Researcher: The target is the hydrogen peroxide-inducible genes activator from Kingella kingae, possibly just one domain: MDITQLKAFITVAHTQNLTQAAEKLFLSQPAVSAQIKAIENDVGTPLFTRTNNGMQLTRAGEVLLPEAESLLQHKHRLEVFAQTLSEHYVQNIQLGLIHPINSNKVSVLTQHIMQT

The starting nanobody, numbered sequentially along its chain, is: QVQLVESGGALVQPGGSLRLSCAASGFTVSSNNMRWYRQAPGKEREWVAGMYSARGYTSYEDSVKGRFTISRDDARNTVYLQMNSLKPEDTAVYYCNVQVGGQYWGQGTQVTVSS

How does it sit?

Modeller: All structures and binding outcomes here are computed predictions, not measurements. The nanobody meets a mostly helical surface. In CDR1, Asn33 and Arg35 engage target Glu62, while CDR2 lies against target Leu65, Pro66, Glu69, Ser70 and Gln73. CDR3 reaches the target's strand at Gln56 and Leu57, and the framework contacts target His14, Gln16, Gln20 and Lys24.

Researcher: What does Y57W/Q99N do?

Modeller: Binder Tyr57 packs against target Glu69, Ser70 and Gln73, with hydrogen bonds to Gln73 and the Glu69 backbone. Binder Gln99 bonds to the target's Leu57 backbone and touches Glu62. Predicted binding is improved, making this the current lead. Trp57 retains only the Ser70 contact, while Asn99 keeps its predecessor's contacts and adds a hydrogen bond to Glu62. The shorter amide may fit better, though the two effects cannot be separated.

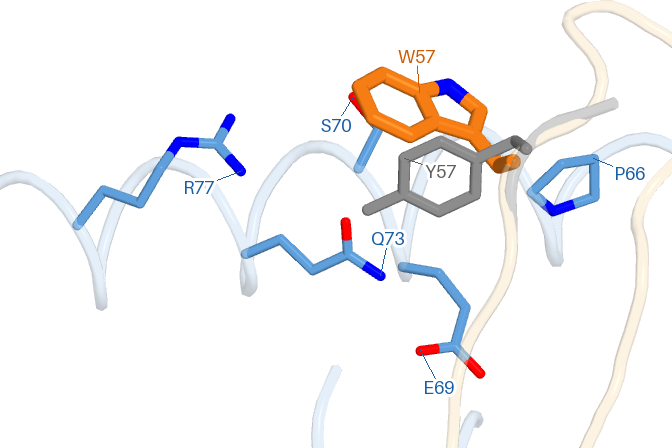
Y57W near target Glu69, Ser70 and Gln73, with the old side chain gray, the new one orange and target residues blue. Throughout, dashed lines are the polar contacts of just the one model drawn; the text counts only contacts that most of the models share.

Researcher: And N33K/S59V?

Modeller: Binder Asn33 hydrogen-bonds to target Glu62's side chain and backbone, and binder Ser59 to target Glu69. Predicted binding is much weaker. No reliable pose emerges, so lost hydrogen bonds are only a possible cause, and either mutation could be responsible.

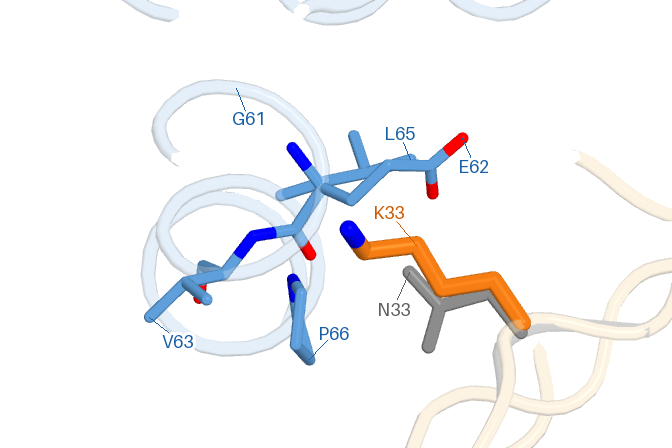
N33K, overlaid on the earlier design's pose, near target Glu62, Leu65 and Pro66.

Researcher: What about N99A?

Modeller: Binder Asn99 links the target's Leu57 backbone and Glu62. Alanine is predicted to be harmful. It only grazes Glu62 and makes neither hydrogen bond, suggesting that the amide contributes.

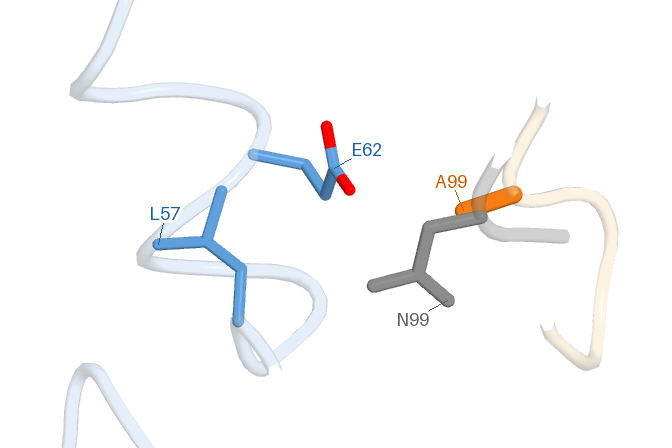
N99A beside target Leu57 and Glu62.

Researcher: How does S59H/N97K fare?

Modeller: Binder Ser59 bonds to target Glu69, and Asn97 in CDR3 just brushes target Gln16. The modelled interaction gets far weaker. The pose is too uncertain to interpret, though either larger side chain might crowd the interface.

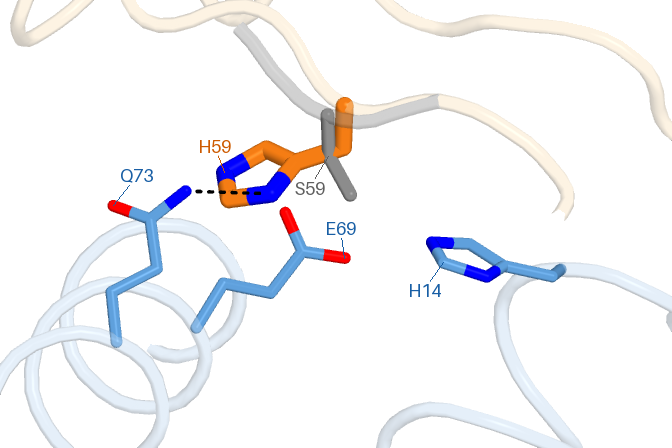
S59H near target His14, Glu69 and Gln73.

Researcher: What happens with Q103G?

Modeller: In the current lead, Gln103 of CDR3 bonds to target Gln16 and rests against Gln56. Predicted binding is stronger, so the mutation is carried forward. Glycine hardly touches Gln56, but binder Asn97 now bonds to Gln16. Removing the side chain may let Asn97 take over that partner.

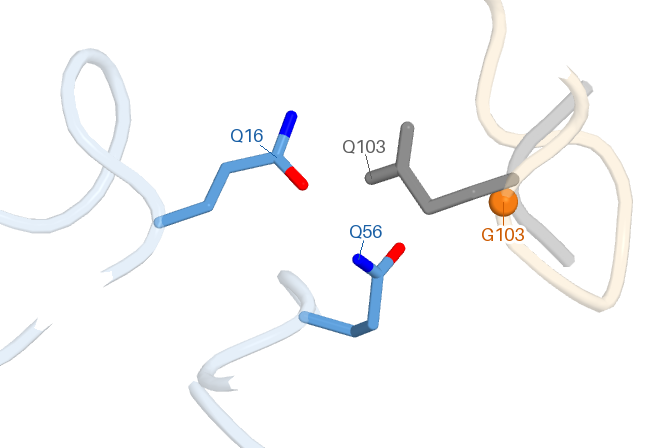
Q103G with target Gln16 and Gln56.

Researcher: And N32Y, in CDR1?

Modeller: Binder Asn32 has no consistent target contact. Predicted binding is essentially unchanged, and the current lead stays. Tyrosine finds no lasting partner either, which probably explains the indifference.

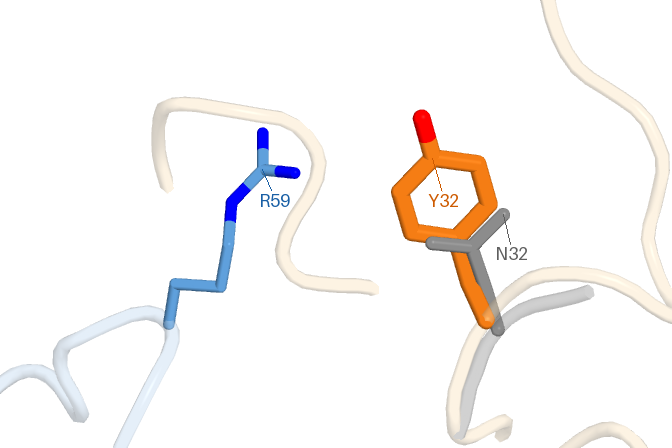
N32Y with target Arg59.

Researcher: What does Y52V do, in CDR2?

Modeller: Binder Tyr52 lies across target Leu65, Pro66 and Glu69, hydrogen-bonding to His14 and Glu69. Predicted binding is sharply reduced. Valine keeps only the Pro66 contact, so losing the hydroxyl along with much of the packing may be the cost.

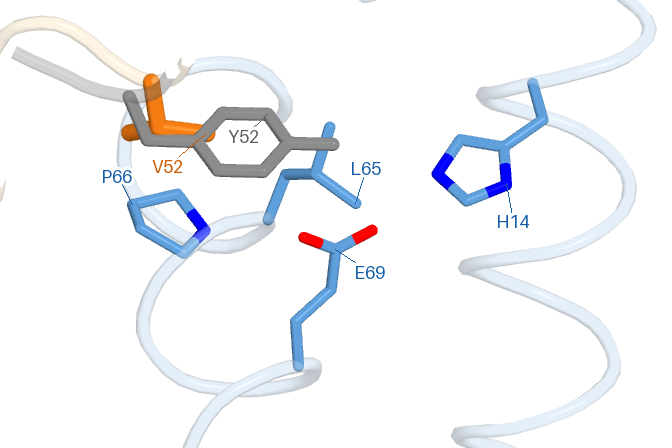
Y52V among target His14, Leu65, Pro66 and Glu69.

Researcher: How about S59R?

Modeller: This replaces the binder serine that bonds to target Glu69. The modelled interaction gets weaker. Arginine forms a salt bridge with Glu69 and bonds to target Gln73, and binder Trp57 gains contact with target Pro66. However, binder Tyr52 loses its bond to target His14, and binder Arg55 its packing against target Glu67. The long side chain may disturb its neighbours more than the charge pair repays.

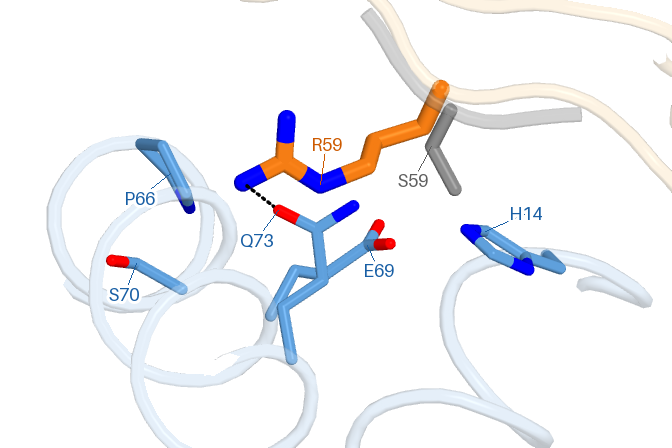
S59R near target His14, Glu69 and Gln73.

Researcher: And Y52I?

Modeller: Again the starting point is binder Tyr52, with its ring on the target helix and bonds to His14 and Glu69. Isoleucine is predicted to be very harmful. It packs against Leu65 and Pro66 but makes neither bond. Binder Ser59 also loses Glu69, and Arg55 loses Glu67, despite new framework contacts with target Gln16 and Asn17. Hydrophobic packing alone seems insufficient here.

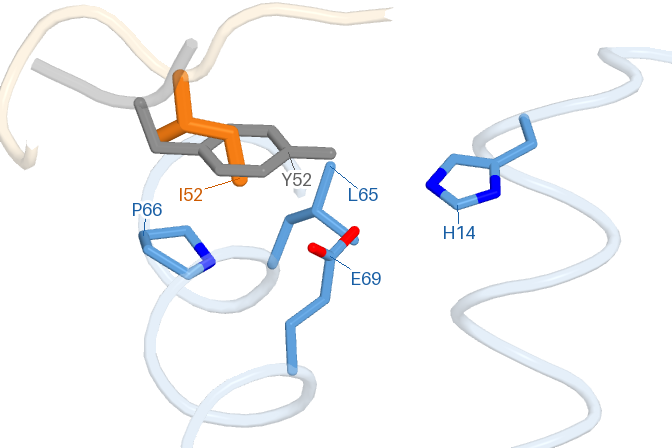
Y52I among target His14, Leu65, Pro66 and Glu69.

Researcher: What comes of N97L?

Modeller: Binder Asn97 hydrogen-bonds to target Gln16. With leucine, predicted binding is much weaker. Although similar in size, it cannot make that bond and scarcely reaches Gln16, while binder Tyr52 loses its bond to target His14. This spot probably needs a polar group.

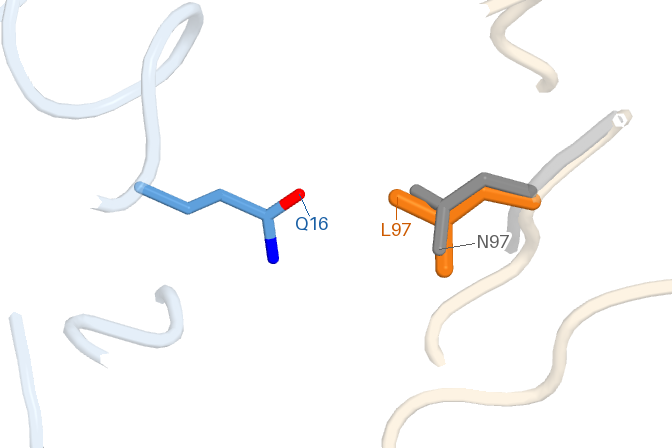
N97L beside target Gln16.

Researcher: What about N99T/G102Y, both in CDR3?

Modeller: Binder Asn99 bonds to target Leu57 and Glu62, while Gly102 skims target Gln56. Predicted binding is greatly reduced. Thr99 keeps only the Glu62 bond, and Tyr102 adds no real contact. Losing the Leu57 backbone bond may matter, but so may replacing a flexible glycine.

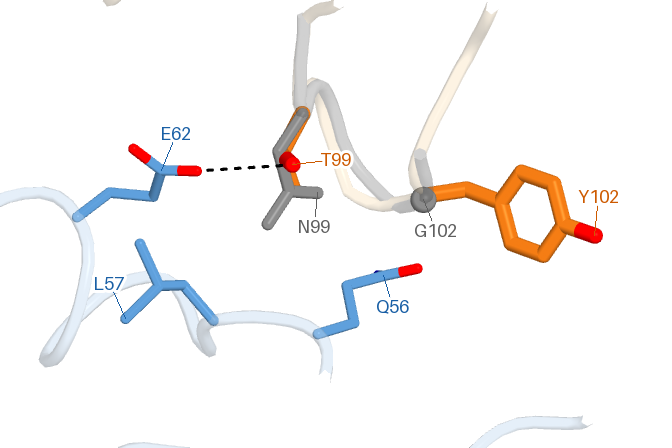
N99T/G102Y near target Gln56, Leu57 and Glu62.

Researcher: And Y52T?

Modeller: Binder Tyr52 still contacts target His14, Leu65, Pro66 and Glu69. Threonine is predicted to be roughly harmless, and the current lead stays. It packs against Pro66 and Glu69 without tyrosine's hydrogen bonds. Binder Arg55 loses Glu67, but Asn33 gains packing on Leu65 and Pro66, and Trp57 on target Arg77. Those gains may compensate, and a hydroxyl may suit this spot beside a glutamate, but the contacts do not fully explain why threonine differs so much from valine.

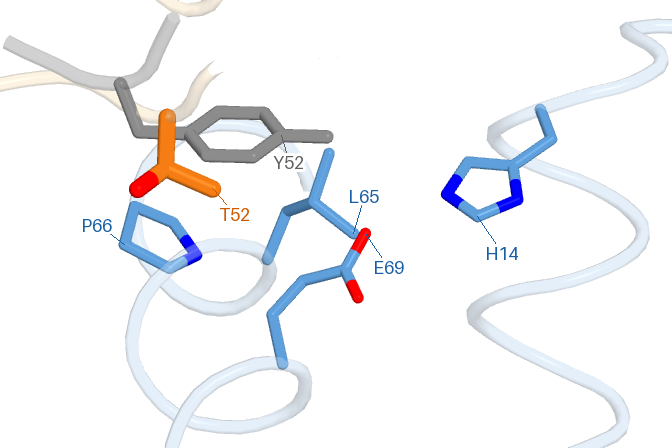
Y52T among target His14, Leu65, Pro66 and Glu69.

Researcher: What does W57S do?

Modeller: Binder Trp57 rests against target Ser70. The modelled interaction gets stronger, and this becomes the current lead. Serine only brushes target Pro66, and binder Tyr52 loses its His14 bond, so the contacts do not account for the gain. Perhaps less bulk lets CDR2 settle more easily.

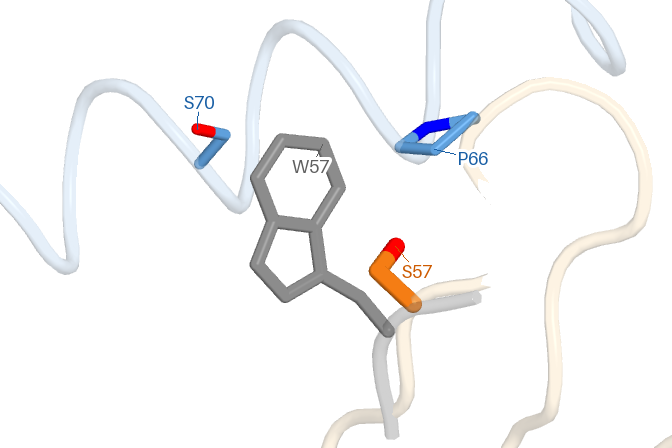
W57S near target Pro66 and Ser70.

Researcher: How does Y52F/N99F fare?

Modeller: Binder Tyr52 packs on the target helix and bonds to Glu69. Binder Asn99 touches target Gln56 and bonds to Leu57 and Glu62. Predicted binding is far weaker. Phe52 preserves the packing and Phe99 touches Glu62, but all three hydrogen bonds vanish, as does binder Asn97's bond to target Gln16. Those polar losses probably outweigh relief of a repulsion between binder Glu44 and target Glu23, though neither mutation can be singled out.

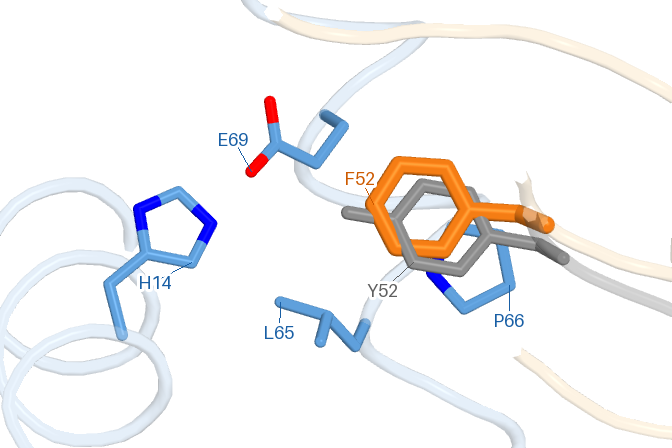
Y52F among target His14, Leu65, Pro66 and Glu69.

Researcher: And S30R/N33S?

Modeller: Binder Ser30 has no stable target contact, while Asn33 bonds twice to target Glu62. Predicted binding is about unchanged, so the pair is not kept. Arg30 finds no partner, Ser33 hardly reaches Glu62, and binder Asn99 loses its packing there. New contacts from binder Ala54 to target Val63, and binder Arg55 to the target's Pro66 backbone, may offset this.

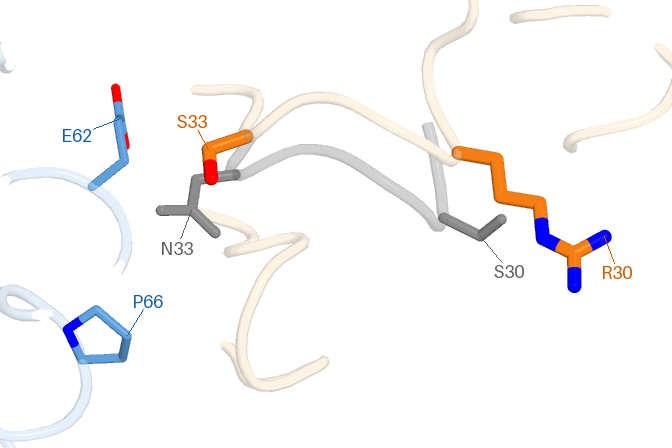
S30R/N33S with target Glu62 and Pro66.

Researcher: What about N99Q/G102T?

Modeller: Binder Asn99 bridges target Leu57 and Glu62, and Gly102 lies at the fringe of target Gln56. The pair is predicted to be harmful. Gln99 packs against all three and keeps the Leu57 backbone bond but lacks the Glu62 bond, while Thr102 adds little. That fits a preference for the shorter amide, although threonine could share the blame.

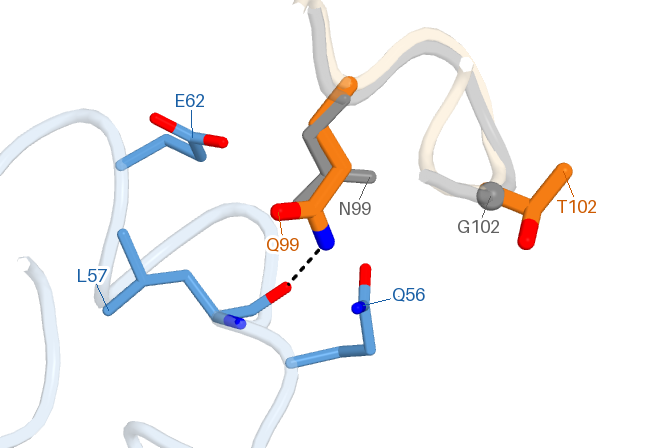
N99Q/G102T near target Gln56, Leu57 and Glu62.

Researcher: Which design comes out best overall?

Modeller: The one carrying Y57S/Q99N/Q103G relative to the start, with much stronger predicted binding and a confidently modelled interface: QVQLVESGGALVQPGGSLRLSCAASGFTVSSNNMRWYRQAPGKEREWVAGMYSARGSTSYEDSVKGRFTISRDDARNTVYLQMNSLKPEDTAVYYCNVNVGGGYWGQGTQVTVSS

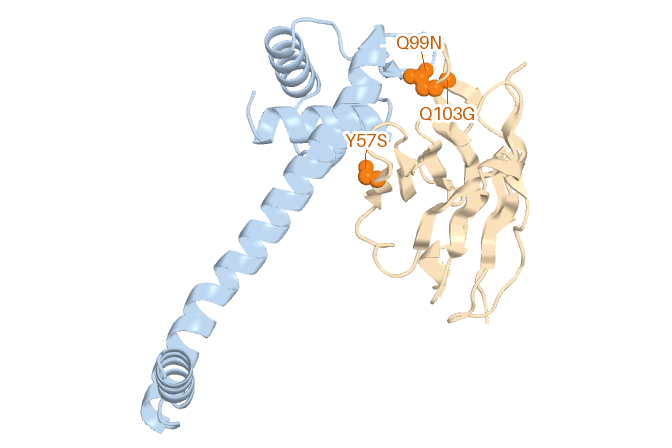
The final complex, with the target pale blue, the binder pale orange and side chains that differ from the start as orange spheres.

Researcher: So what does this target want from a binder?

Modeller: The predictions favor short, well-placed polar side chains: binder Asn99 bridging target Glu62 and the Leu57 backbone, Asn97 meeting Gln16, and Ser59 meeting Glu69. At binder position 52, against target Leu65, Pro66 and Glu69, they favor tyrosine and tolerate threonine. Small residues are preferred at binder positions 57 and 103.

Binder Arg35 and Arg55 pair with target Glu62 and Glu67, and Tyr37, Glu44 and Trp47 cover target His14, Gln16 and Gln20, although none of these is varied. Binder Asn33 also bonds to Glu62 but appears replaceable by serine, at least alongside S30R.

The predictions argue against purely hydrophobic replacements at 52, 97 and 99, and against arginine at 59, even with its salt bridge. Replacing Gly102 also looks risky, though it is only changed together with Asn99.